# Designing a minibinder for the EPSIN 1 ENTH domain

The target is the ENTH domain of clathrin interactor EPSIN 1 from Arabidopsis thaliana.

Target sequence: LKVLKVPEMEQKVLDATDNEPWGPHGTALAEIAQATKKFSECQMVMSVLWTRLSETGKDWRYVYKALAVIDYLISNGSERAVDEIIEHTYQISSLTSFEYVEPNGKDVGINVRKKAENIVALLNNKEKISEIR

Starting binder sequence: GPSRREREYRAAVERYARRPVITENGALLLYLIAMHSRSPEVREAAKRLLTAYARRQGIDVDDLAIKAGELAKSREAAAEALRRLLEEFRREAQ

The two are predicted to dock like this:
Amino acid sequence: LKVLKVPEMEQKVLDATDNEPWGPHGTALAEIAQATKKFSECQMVMSVLWTRLSETGKDWRYVYKALAVIDYLISNGSERAVDEIIEHTYQISSLTSFEYVEPNGKDVGINVRKKAENIVALLNNKEKISEIR
Amino acid sequence: GPSRREREYRAAVERYARRPVITENGALLLYLIAMHSRSPEVREAAKRLLTAYARRQGIDVDDLAIKAGELAKSREAAAEALRRLLEEFRREAQ
């Protein structure tokens, strides 16, 4: 099996949506948003984000951080990125029922659910999207 | 060379690293630094200090990180808070 190199922008999105508590930081968000202005880079950015949203369970931070990047792109990304995010409202909406409880009993899935709820509410309000851009 | 603001971030992180006691305002300053510094080294140092702070206060690190991210969403509000907190930090250092 041949080892494939990961494009630089794809790696930056993966790094911004890692399993660490902190992040994504502002510099990474700005770089990602700028990259969405170019068609091929936008496709790579969005592809990684949709893949991250499919994570479950203990990997909830991947999902949460992908939602955080998506939230930033609604305000700061290219029109192409915003259009694609709107087209994926159904996938984001499914995350409003995300479930994960840590071994210590803490419901951390609520973090994903709340973030998803806020994003869906924004996506259903195009006037608000225009205002914050 | 690093901007004046970036030098201030580094100075704050280094001073808190030498002083283990972090106030609530100090924690606010550190999380804004963790979210906004262009230096990976400064960001990681701020995160280490915040993790220690969270542990001492009995706060879940994820909750602190999420709060920090939400408060940093408004760039103008974050810049104002950072300016105020750096001024307070400077006065305390005197």
């Amino acid at each position: 099996l041949k080892v494939l190199k990961v494009p630089e922008m794809e790696q930056k999105v993966l790094d911004a949506t890692d399993n660490e508590p902190w992040g994504p930081h502002g510099t990474a968000l700005a770089e990602i948003a700028q990259a969405t202005k170019k068609f091929s880079e936008c496709q790579m950015v969005m592809s990684v984000l949709w893949t991250r949203l499919s994570e479950t369970g203990k990997d909830w931070r991947y999902v949460y951080k992908a939602l955080a990047v998506i939230d930033y792109l609604i305000s700061n990304g290219s029109e192409r990125a915003v259009d694609e995010i709107i087209e994926h409202t159904y996938q984001i909406s499914s995350l409003t029922s995300f479930e994960y409880v840590e071994p210590n009993g803490k419901d951390v899935g609520i973090n994903v659910r709340k973030k998803a709820e806020n994003i869906v509410a924004l996506l259903n309000n195009k006037e608000k999207i225009s205002e914050i851009r | 060379g690093p901007s004046r603001r970036e030098r201030e971030y580094r100075a704050a992180v280094e001073r808190y690293a030498r002083r283990p006691v972090i106030t609530e305002n100090g924690a606010l300053l550190l999380y804004l630094i963790a979210m906004h510094s262009r230096s990976p080294e400064v960001r990681e140092a701020a995160k280490r200090l915040l993790t220690a702070y969270a542990r001492r206060q009995g706060i879940d690190v994820d909750d602190l990180a999420i709060k920090a991210g939400e408060l940093a969403k408004s760039r103008e509000a974050a810049a104002e808070a950072l300016r105020r907190l750096l001024e307070e930090f400077r006065r305390e250092a005197q």

All structures and outcomes here are computed predictions rather than measurements, and real binding may differ.

## Helix 4 and positions away from the interface

Trial 1. What does R10E, in binder helix 1, do to the starting design?

Result: Predicted binding is about the same. Neither side chain makes steady contact with the target, which probably explains why the charge reversal matters little. The starting sequence remains the working design.

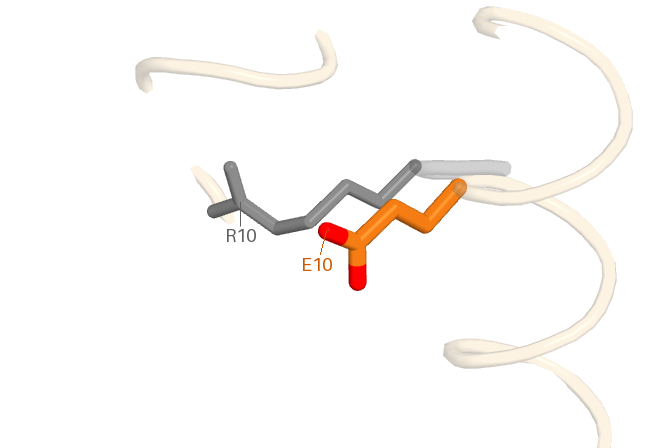
R10E, with the old side chain gray and the new one orange; target residues, blue in close-ups, are too distant to appear here. These views use one predicted model apiece and draw its polar contacts as dashes; the text counts only contacts that most of the models share.

Trial 2. What happens with A65Y, in helix 4?

Result: Binding is predicted to change little, so alanine stays. A65 rests against target W22, whereas tyrosine reaches target P21, G23, P24, Y64 and K65 and hydrogen-bonds to the G23 backbone. Losing the W22 contact, along with the salt bridge from binder E70 to target K115, may offset these gains.

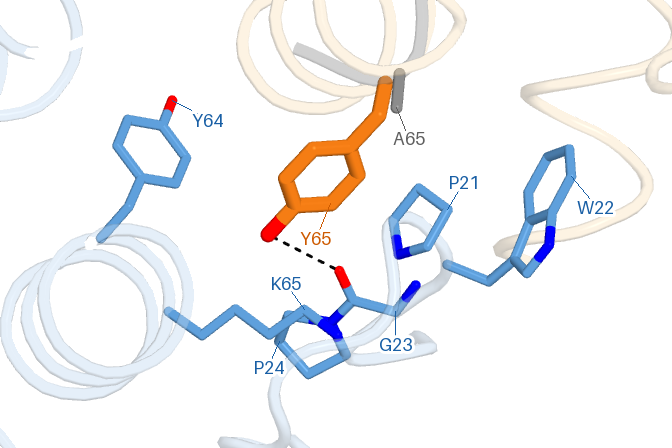
A65Y beside target P21, W22, G23, P24, Y64 and K65.

Trial 3. How does D62V, also in helix 4, affect the design?

Result: It is predicted to weaken binding greatly and is dropped. D62 lies against target W60 and forms a salt bridge with target R61, though it is near the like-charged target E102. With valine, the binder cannot be placed reliably. Valine gives up the charge and may be too short to compensate through packing.

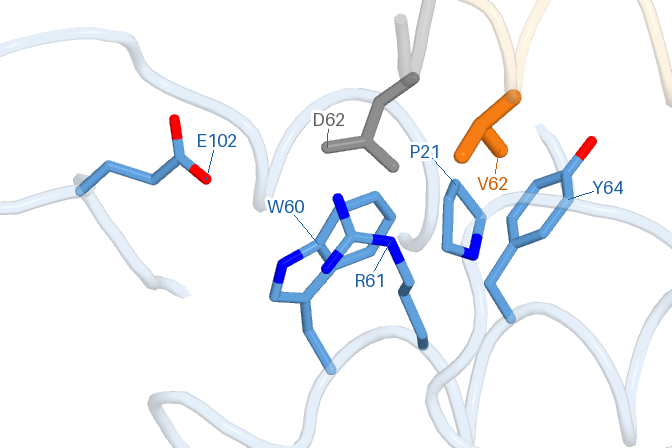
D62V with target P21, W60, R61, Y64 and E102.

Trial 4. What follows from E76R, in helix 5?

Result: The substitution is predicted to strengthen binding and joins the working design. Neither residue touches the target consistently. Binder D60 is no longer close to the like-charged target E102, but the contacts offer no direct explanation.

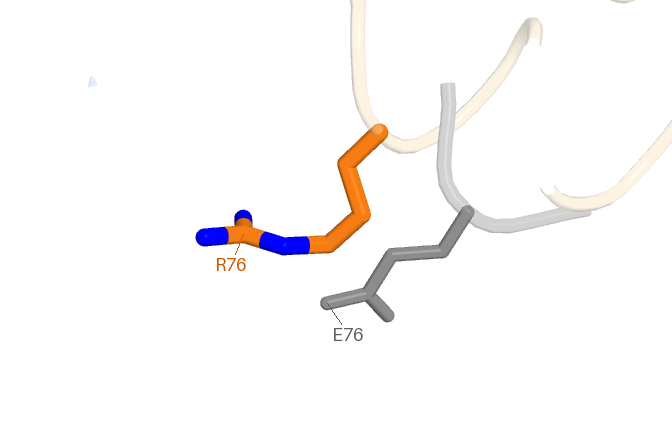
E76R, with no target residue near enough to draw.

Trial 5. What do E70G in helix 4 and K73E in the following loop do together?

Result: Much weaker binding is predicted, and neither is kept. Glycine loses the E70 salt bridge to target K115 and may loosen the helix. K73 pairs with target D71 and makes a backbone hydrogen bond with target N76; E73 instead pairs with target K115 while placing negative charge beside D71. Either substitution, or both, could be responsible.

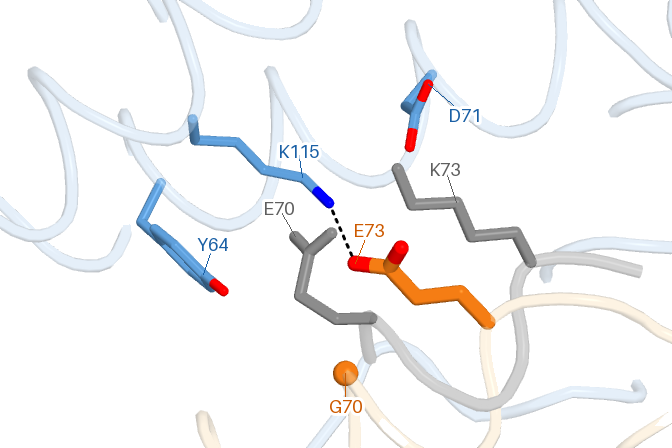
E70G and K73E with target Y64, D71 and K115.

Trial 6. How does the design respond to D63A, in helix 4?

Result: Expected binding holds steady, and D63 stays. Alanine removes a salt bridge to target K106, so that pairing appears to contribute little.

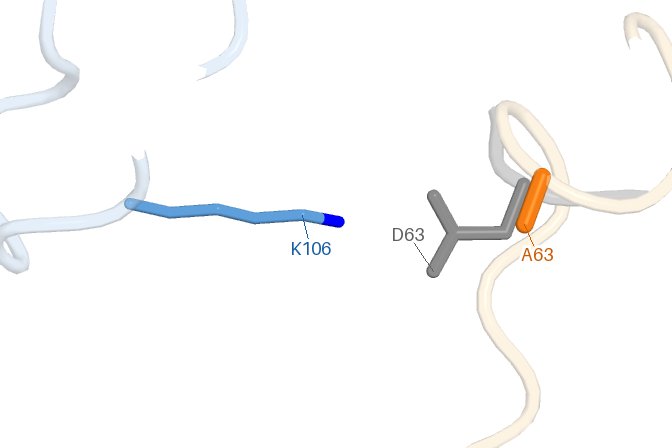
D63A beside target K106.

Trial 7. What does R10E do now that the working design carries R76?

Result: Again, predicted binding scarcely changes, and R10 is retained. This helix 1 position has no lasting target contact with either charge.

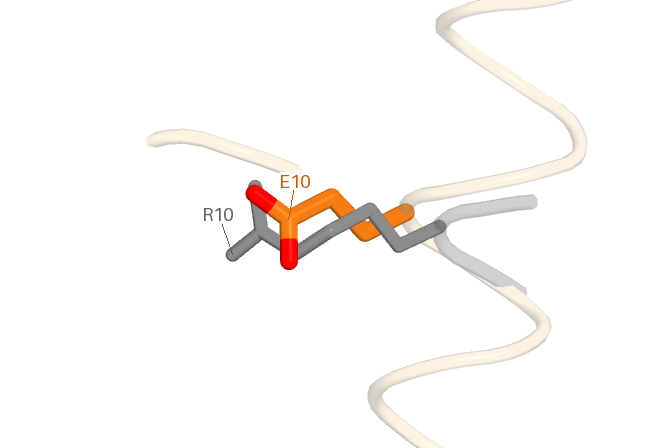
R10E, with no target residue within drawing range.

## Helices 2 to 4 and the neighboring loop

Trial 8. What is the effect of H36S, in helix 2?

Result: The model predicts similar binding, so histidine stays. H36 only grazes target H25 and G26, and serine has no steady contact. Binder Y31 and M35 lose their packing with target W22, while binder R43 gains a hydrogen bond to target H25, perhaps in partial compensation.

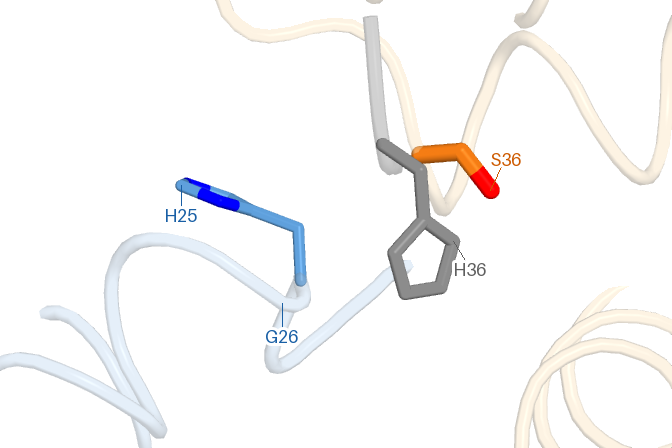
H36S near target H25 and G26.

Trial 9. What comes of combining A34Q in helix 2 with D62F in helix 4?

Result: The pair is predicted to strengthen binding slightly, and both are carried forward. A34 merely brushes target W22 and H25, while glutamine settles against W22. F62 gives up the salt bridge to target R61, but removes a negative charge near target E102 and lays its ring among target P21, W60, R61, Y64 and K65. Aromatic rings and the carbon stems of long side chains suit phenylalanine, although this trial cannot divide the credit.

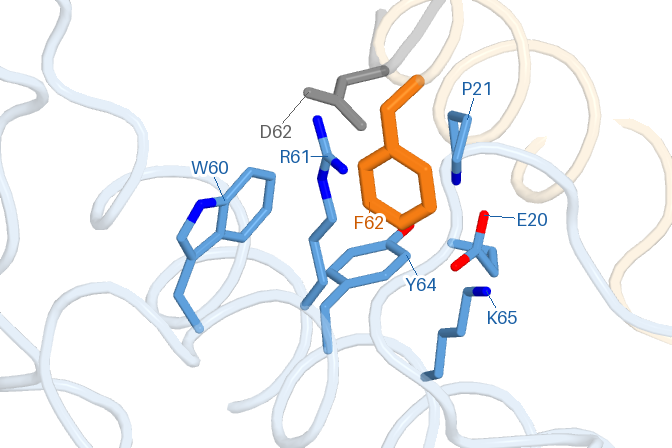
D62F among target E20, P21, W60, R61, Y64 and K65.

Trial 10. How do K73R and S74Q, in the loop after helix 4, fare together?

Result: They leave predicted binding about level and are not adopted. K73 now only skims target D71 and Y72; arginine forms a salt bridge with D71 but approaches the positive target K115. Q74 loses serine's faint contacts with target Y72, S75 and N76, and binder E70 loses its bridge to K115. The gains and losses may cancel.

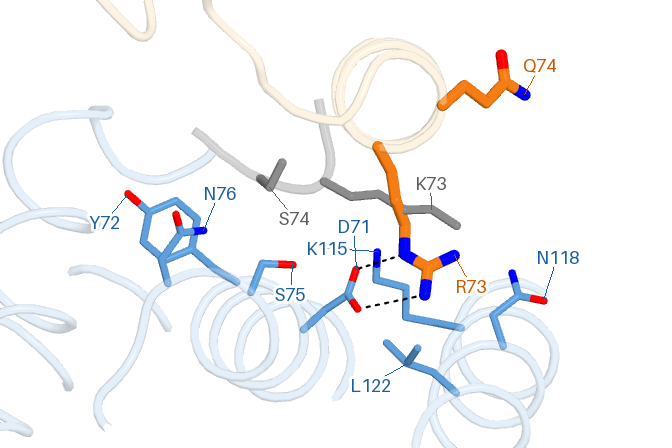
K73R and S74Q with target D71, Y72, S75, N76 and K115.

Trial 11. What does I66M do in helix 4?

Result: Predicted binding weakens sharply, so isoleucine stays. I66 nestles against target Y64 and N111, whereas the methionine variant has no dependable bound arrangement. The site may need isoleucine's compact nonpolar shape, which a longer, more flexible chain cannot reproduce.

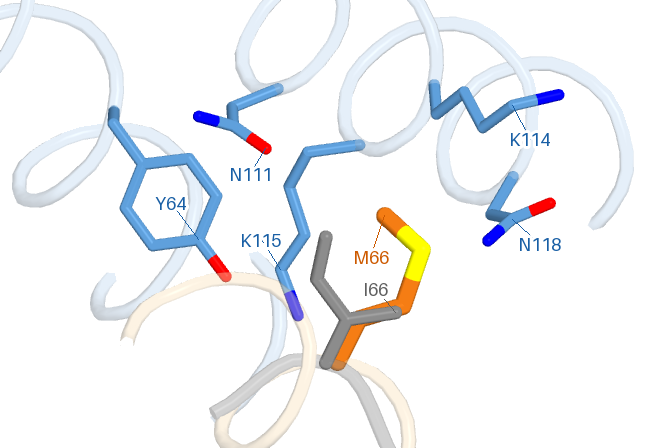
I66M, with the old binder overlaid on the new pose, near target Y64, N111, K114, K115 and N118.

Trial 12. What happens with R43Y, in helix 3?

Result: It is predicted to strengthen binding and enters the working design. R43 lightly touches target H25, and tyrosine has no steady partner. Binder I66 gains contact with target W60, so the benefit may be indirect; the local contacts do not explain it.

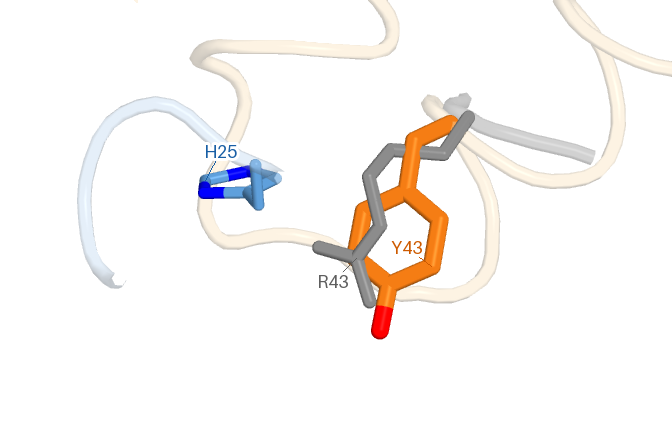
R43Y near target H25.

## Helix 2 and the start of helix 5

Trial 13. What is the joint effect of H36N in helix 2 and R75P in helix 5?

Result: Together they are predicted to weaken binding, and both are dropped. Asparagine keeps only a glancing contact with target H25. Proline loses the backbone hydrogen bond that R75 makes with target N76 and just skims target Y72 and N76. That loss is a plausible cause, but the two substitutions are not separated.

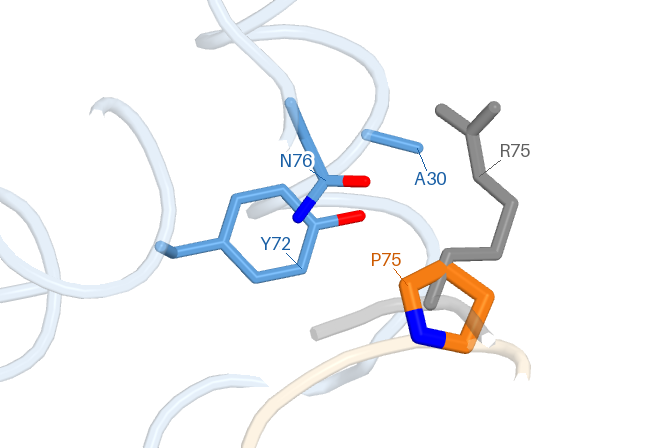
R75P with target A30, Y72 and N76.

Trial 14. How does R75L fare on its own?

Result: A large loss of binding is predicted, and R75 stays. Leucine also lacks the bond to target N76 and finds no steady contact, while binder E70 switches from target K115 to K114. Arginine may help seat this end of the binder so that its backbone can reach N76.

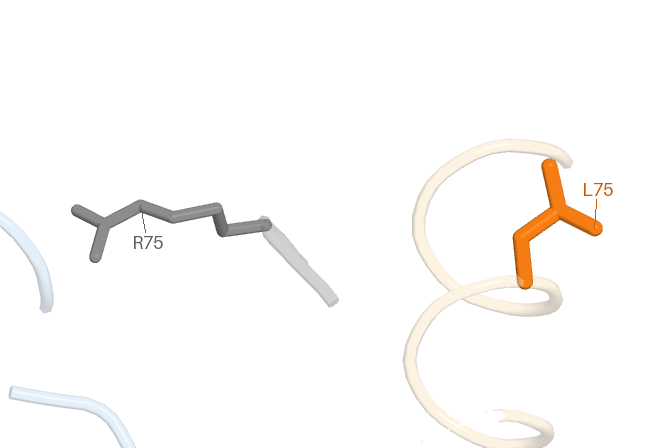
R75L, with the old binder overlaid on the new pose and no target residue close enough to draw.

Trial 15. What does H36L do in helix 2?

Result: It is predicted to weaken binding greatly and is discarded. The light contact at position 36 moves from target H25 and G26 to T27. Binder Y31 and Q34 come away from target W22, and binder M35 trades its backbone hydrogen bond with target H25 for one with T27. Since serine is tolerated, the likelier problem is leucine shifting the helix rather than the absence of histidine.

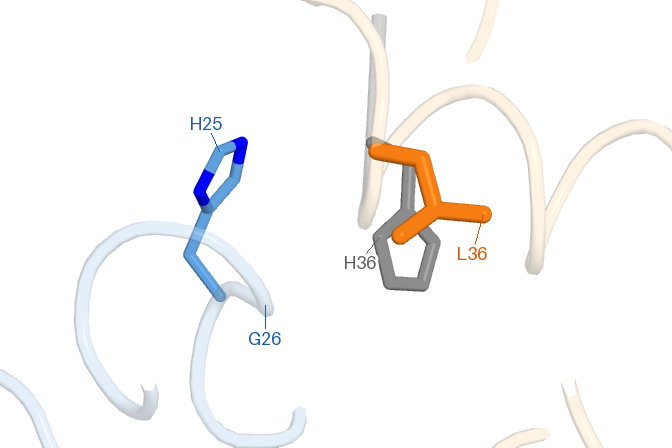
H36L beside target H25 and G26.

Trial 16. What happens when Q34A restores the starting residue in helix 2?

Result: Slightly stronger binding is predicted, so alanine is carried forward. It gives up glutamine's packing with target W22 and only brushes target H25, but binder M35 gains contact with target G23. A small residue may let its neighbor fit better. The gain in trial 9 now points to D62F.

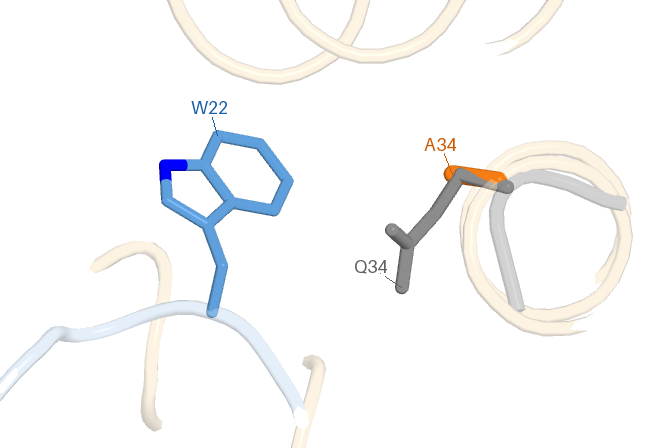
Q34A beside target W22.

Trial 17. What is the effect of M35L, the next position along helix 2?

Result: Expected binding falls steeply, and methionine stays. M35 lies along target W22, G23 and H25 and makes backbone hydrogen bonds with target H25 and G26. Leucine keeps only the G26 bond. Methionine's flexible, unbranched chain probably follows this target loop in a way that branched leucine cannot.

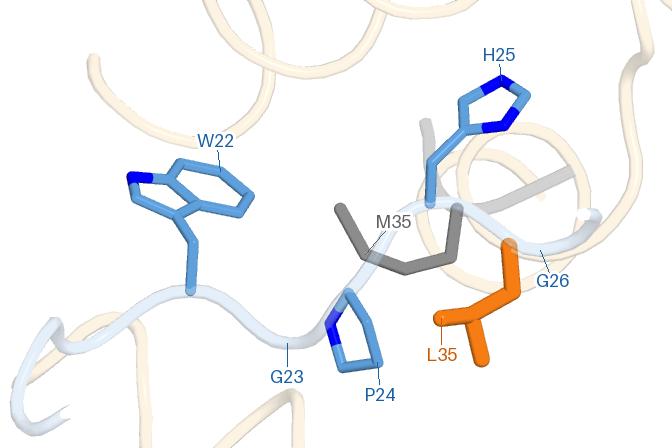
M35L along target W22, G23, P24, H25 and G26.

## Helix 4 against target W60 and Y64

Trial 18. What follows when F62D restores the starting residue in helix 4?

Result: The reversal is predicted to weaken binding greatly, so F62 stays. Aspartate still touches target W60 and regains the salt bridge to target R61, but loses target P21, Y64 and K65 and again sits near the negative target E102. Binder Y31 also loses its hold on target W22 and G23. Broad aromatic packing appears to be worth more here than the charge pair.

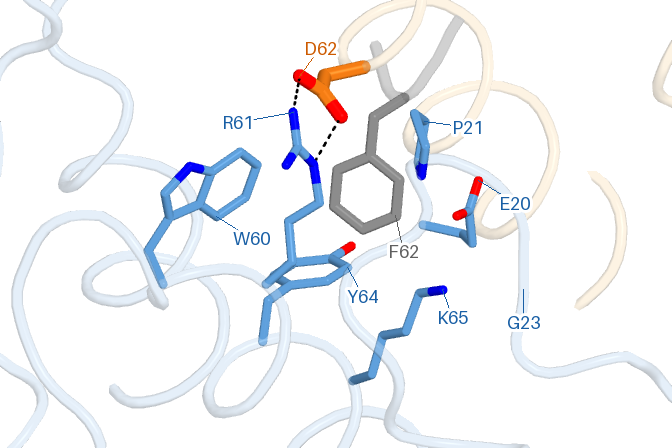
F62D among target P21, W60, R61, Y64 and K65.

Trial 19. How does the design respond to I66T, in helix 4?

Result: Binding is predicted to become far weaker, and I66 is retained. Isoleucine fits against target W60, Y64 and N111, while threonine leaves the binder's placement uncertain. Threonine is similarly branched but smaller and polar. Taken with I66M, this suggests that both shape and nonpolar character matter.

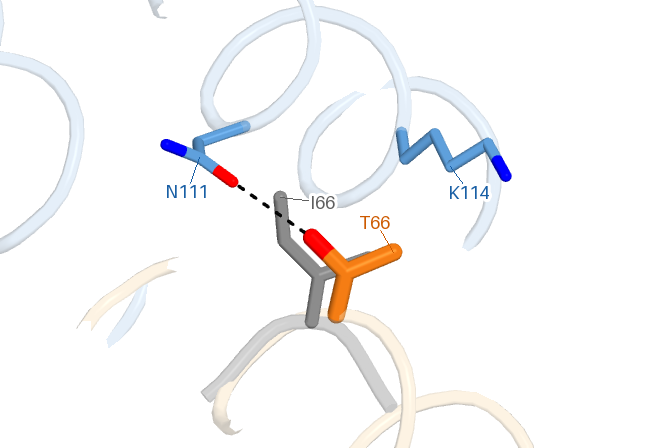
I66T, with the old binder overlaid on the new pose, near target N111 and K114.

## The whole interface

The best design carries R43Y, D62F and E76R. It has a confidently modelled interface and is predicted to bind far more strongly than the starting design.

Final binder sequence: GPSRREREYRAAVERYARRPVITENGALLLYLIAMHSRSPEVYEAAKRLLTAYARRQGIDVFDLAIKAGELAKSRRAAAEALRRLLEEFRREAQ

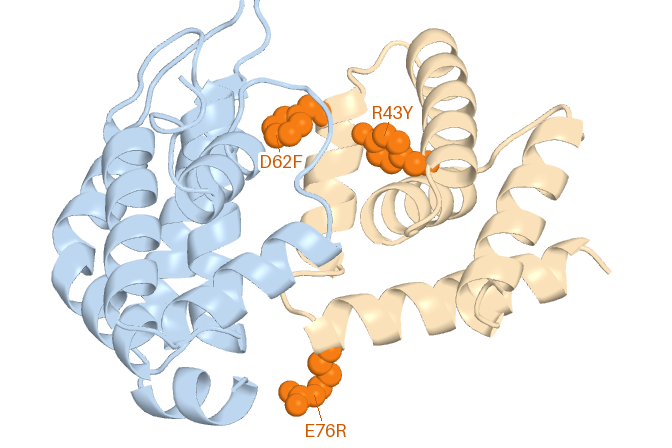
The final complex, with the target pale blue, the binder pale orange and the side chains that differ from the start as orange spheres.

The predictions favor close packing on two parts of the target. Along the target stretch from W22 to G26, they favor a flexible methionine at binder position 35, with a small alanine beside it at 34. Binder Y31, K47, L50 and V61 also surround target W22, although none of them is varied. At target W60 and Y64, they favor a broad aromatic side chain, phenylalanine, at binder position 62 and a compact nonpolar isoleucine at 66.

Around this core, the predictions favor binder R75, whose backbone bonds to target N76, and binder Y43 and R76, whose benefits have no clear contact explanation. Individual salt bridges seem less important, since the one from binder D63 can be removed with little predicted cost.

The substitutions to avoid, by these predictions, are leucine at binder positions 35, 36 or 75, valine or aspartate at 62, methionine or threonine at 66, and the pairs E70G with K73E and H36N with R75P. This target appears to reward the exact fit of a side chain more than hydrophobicity alone.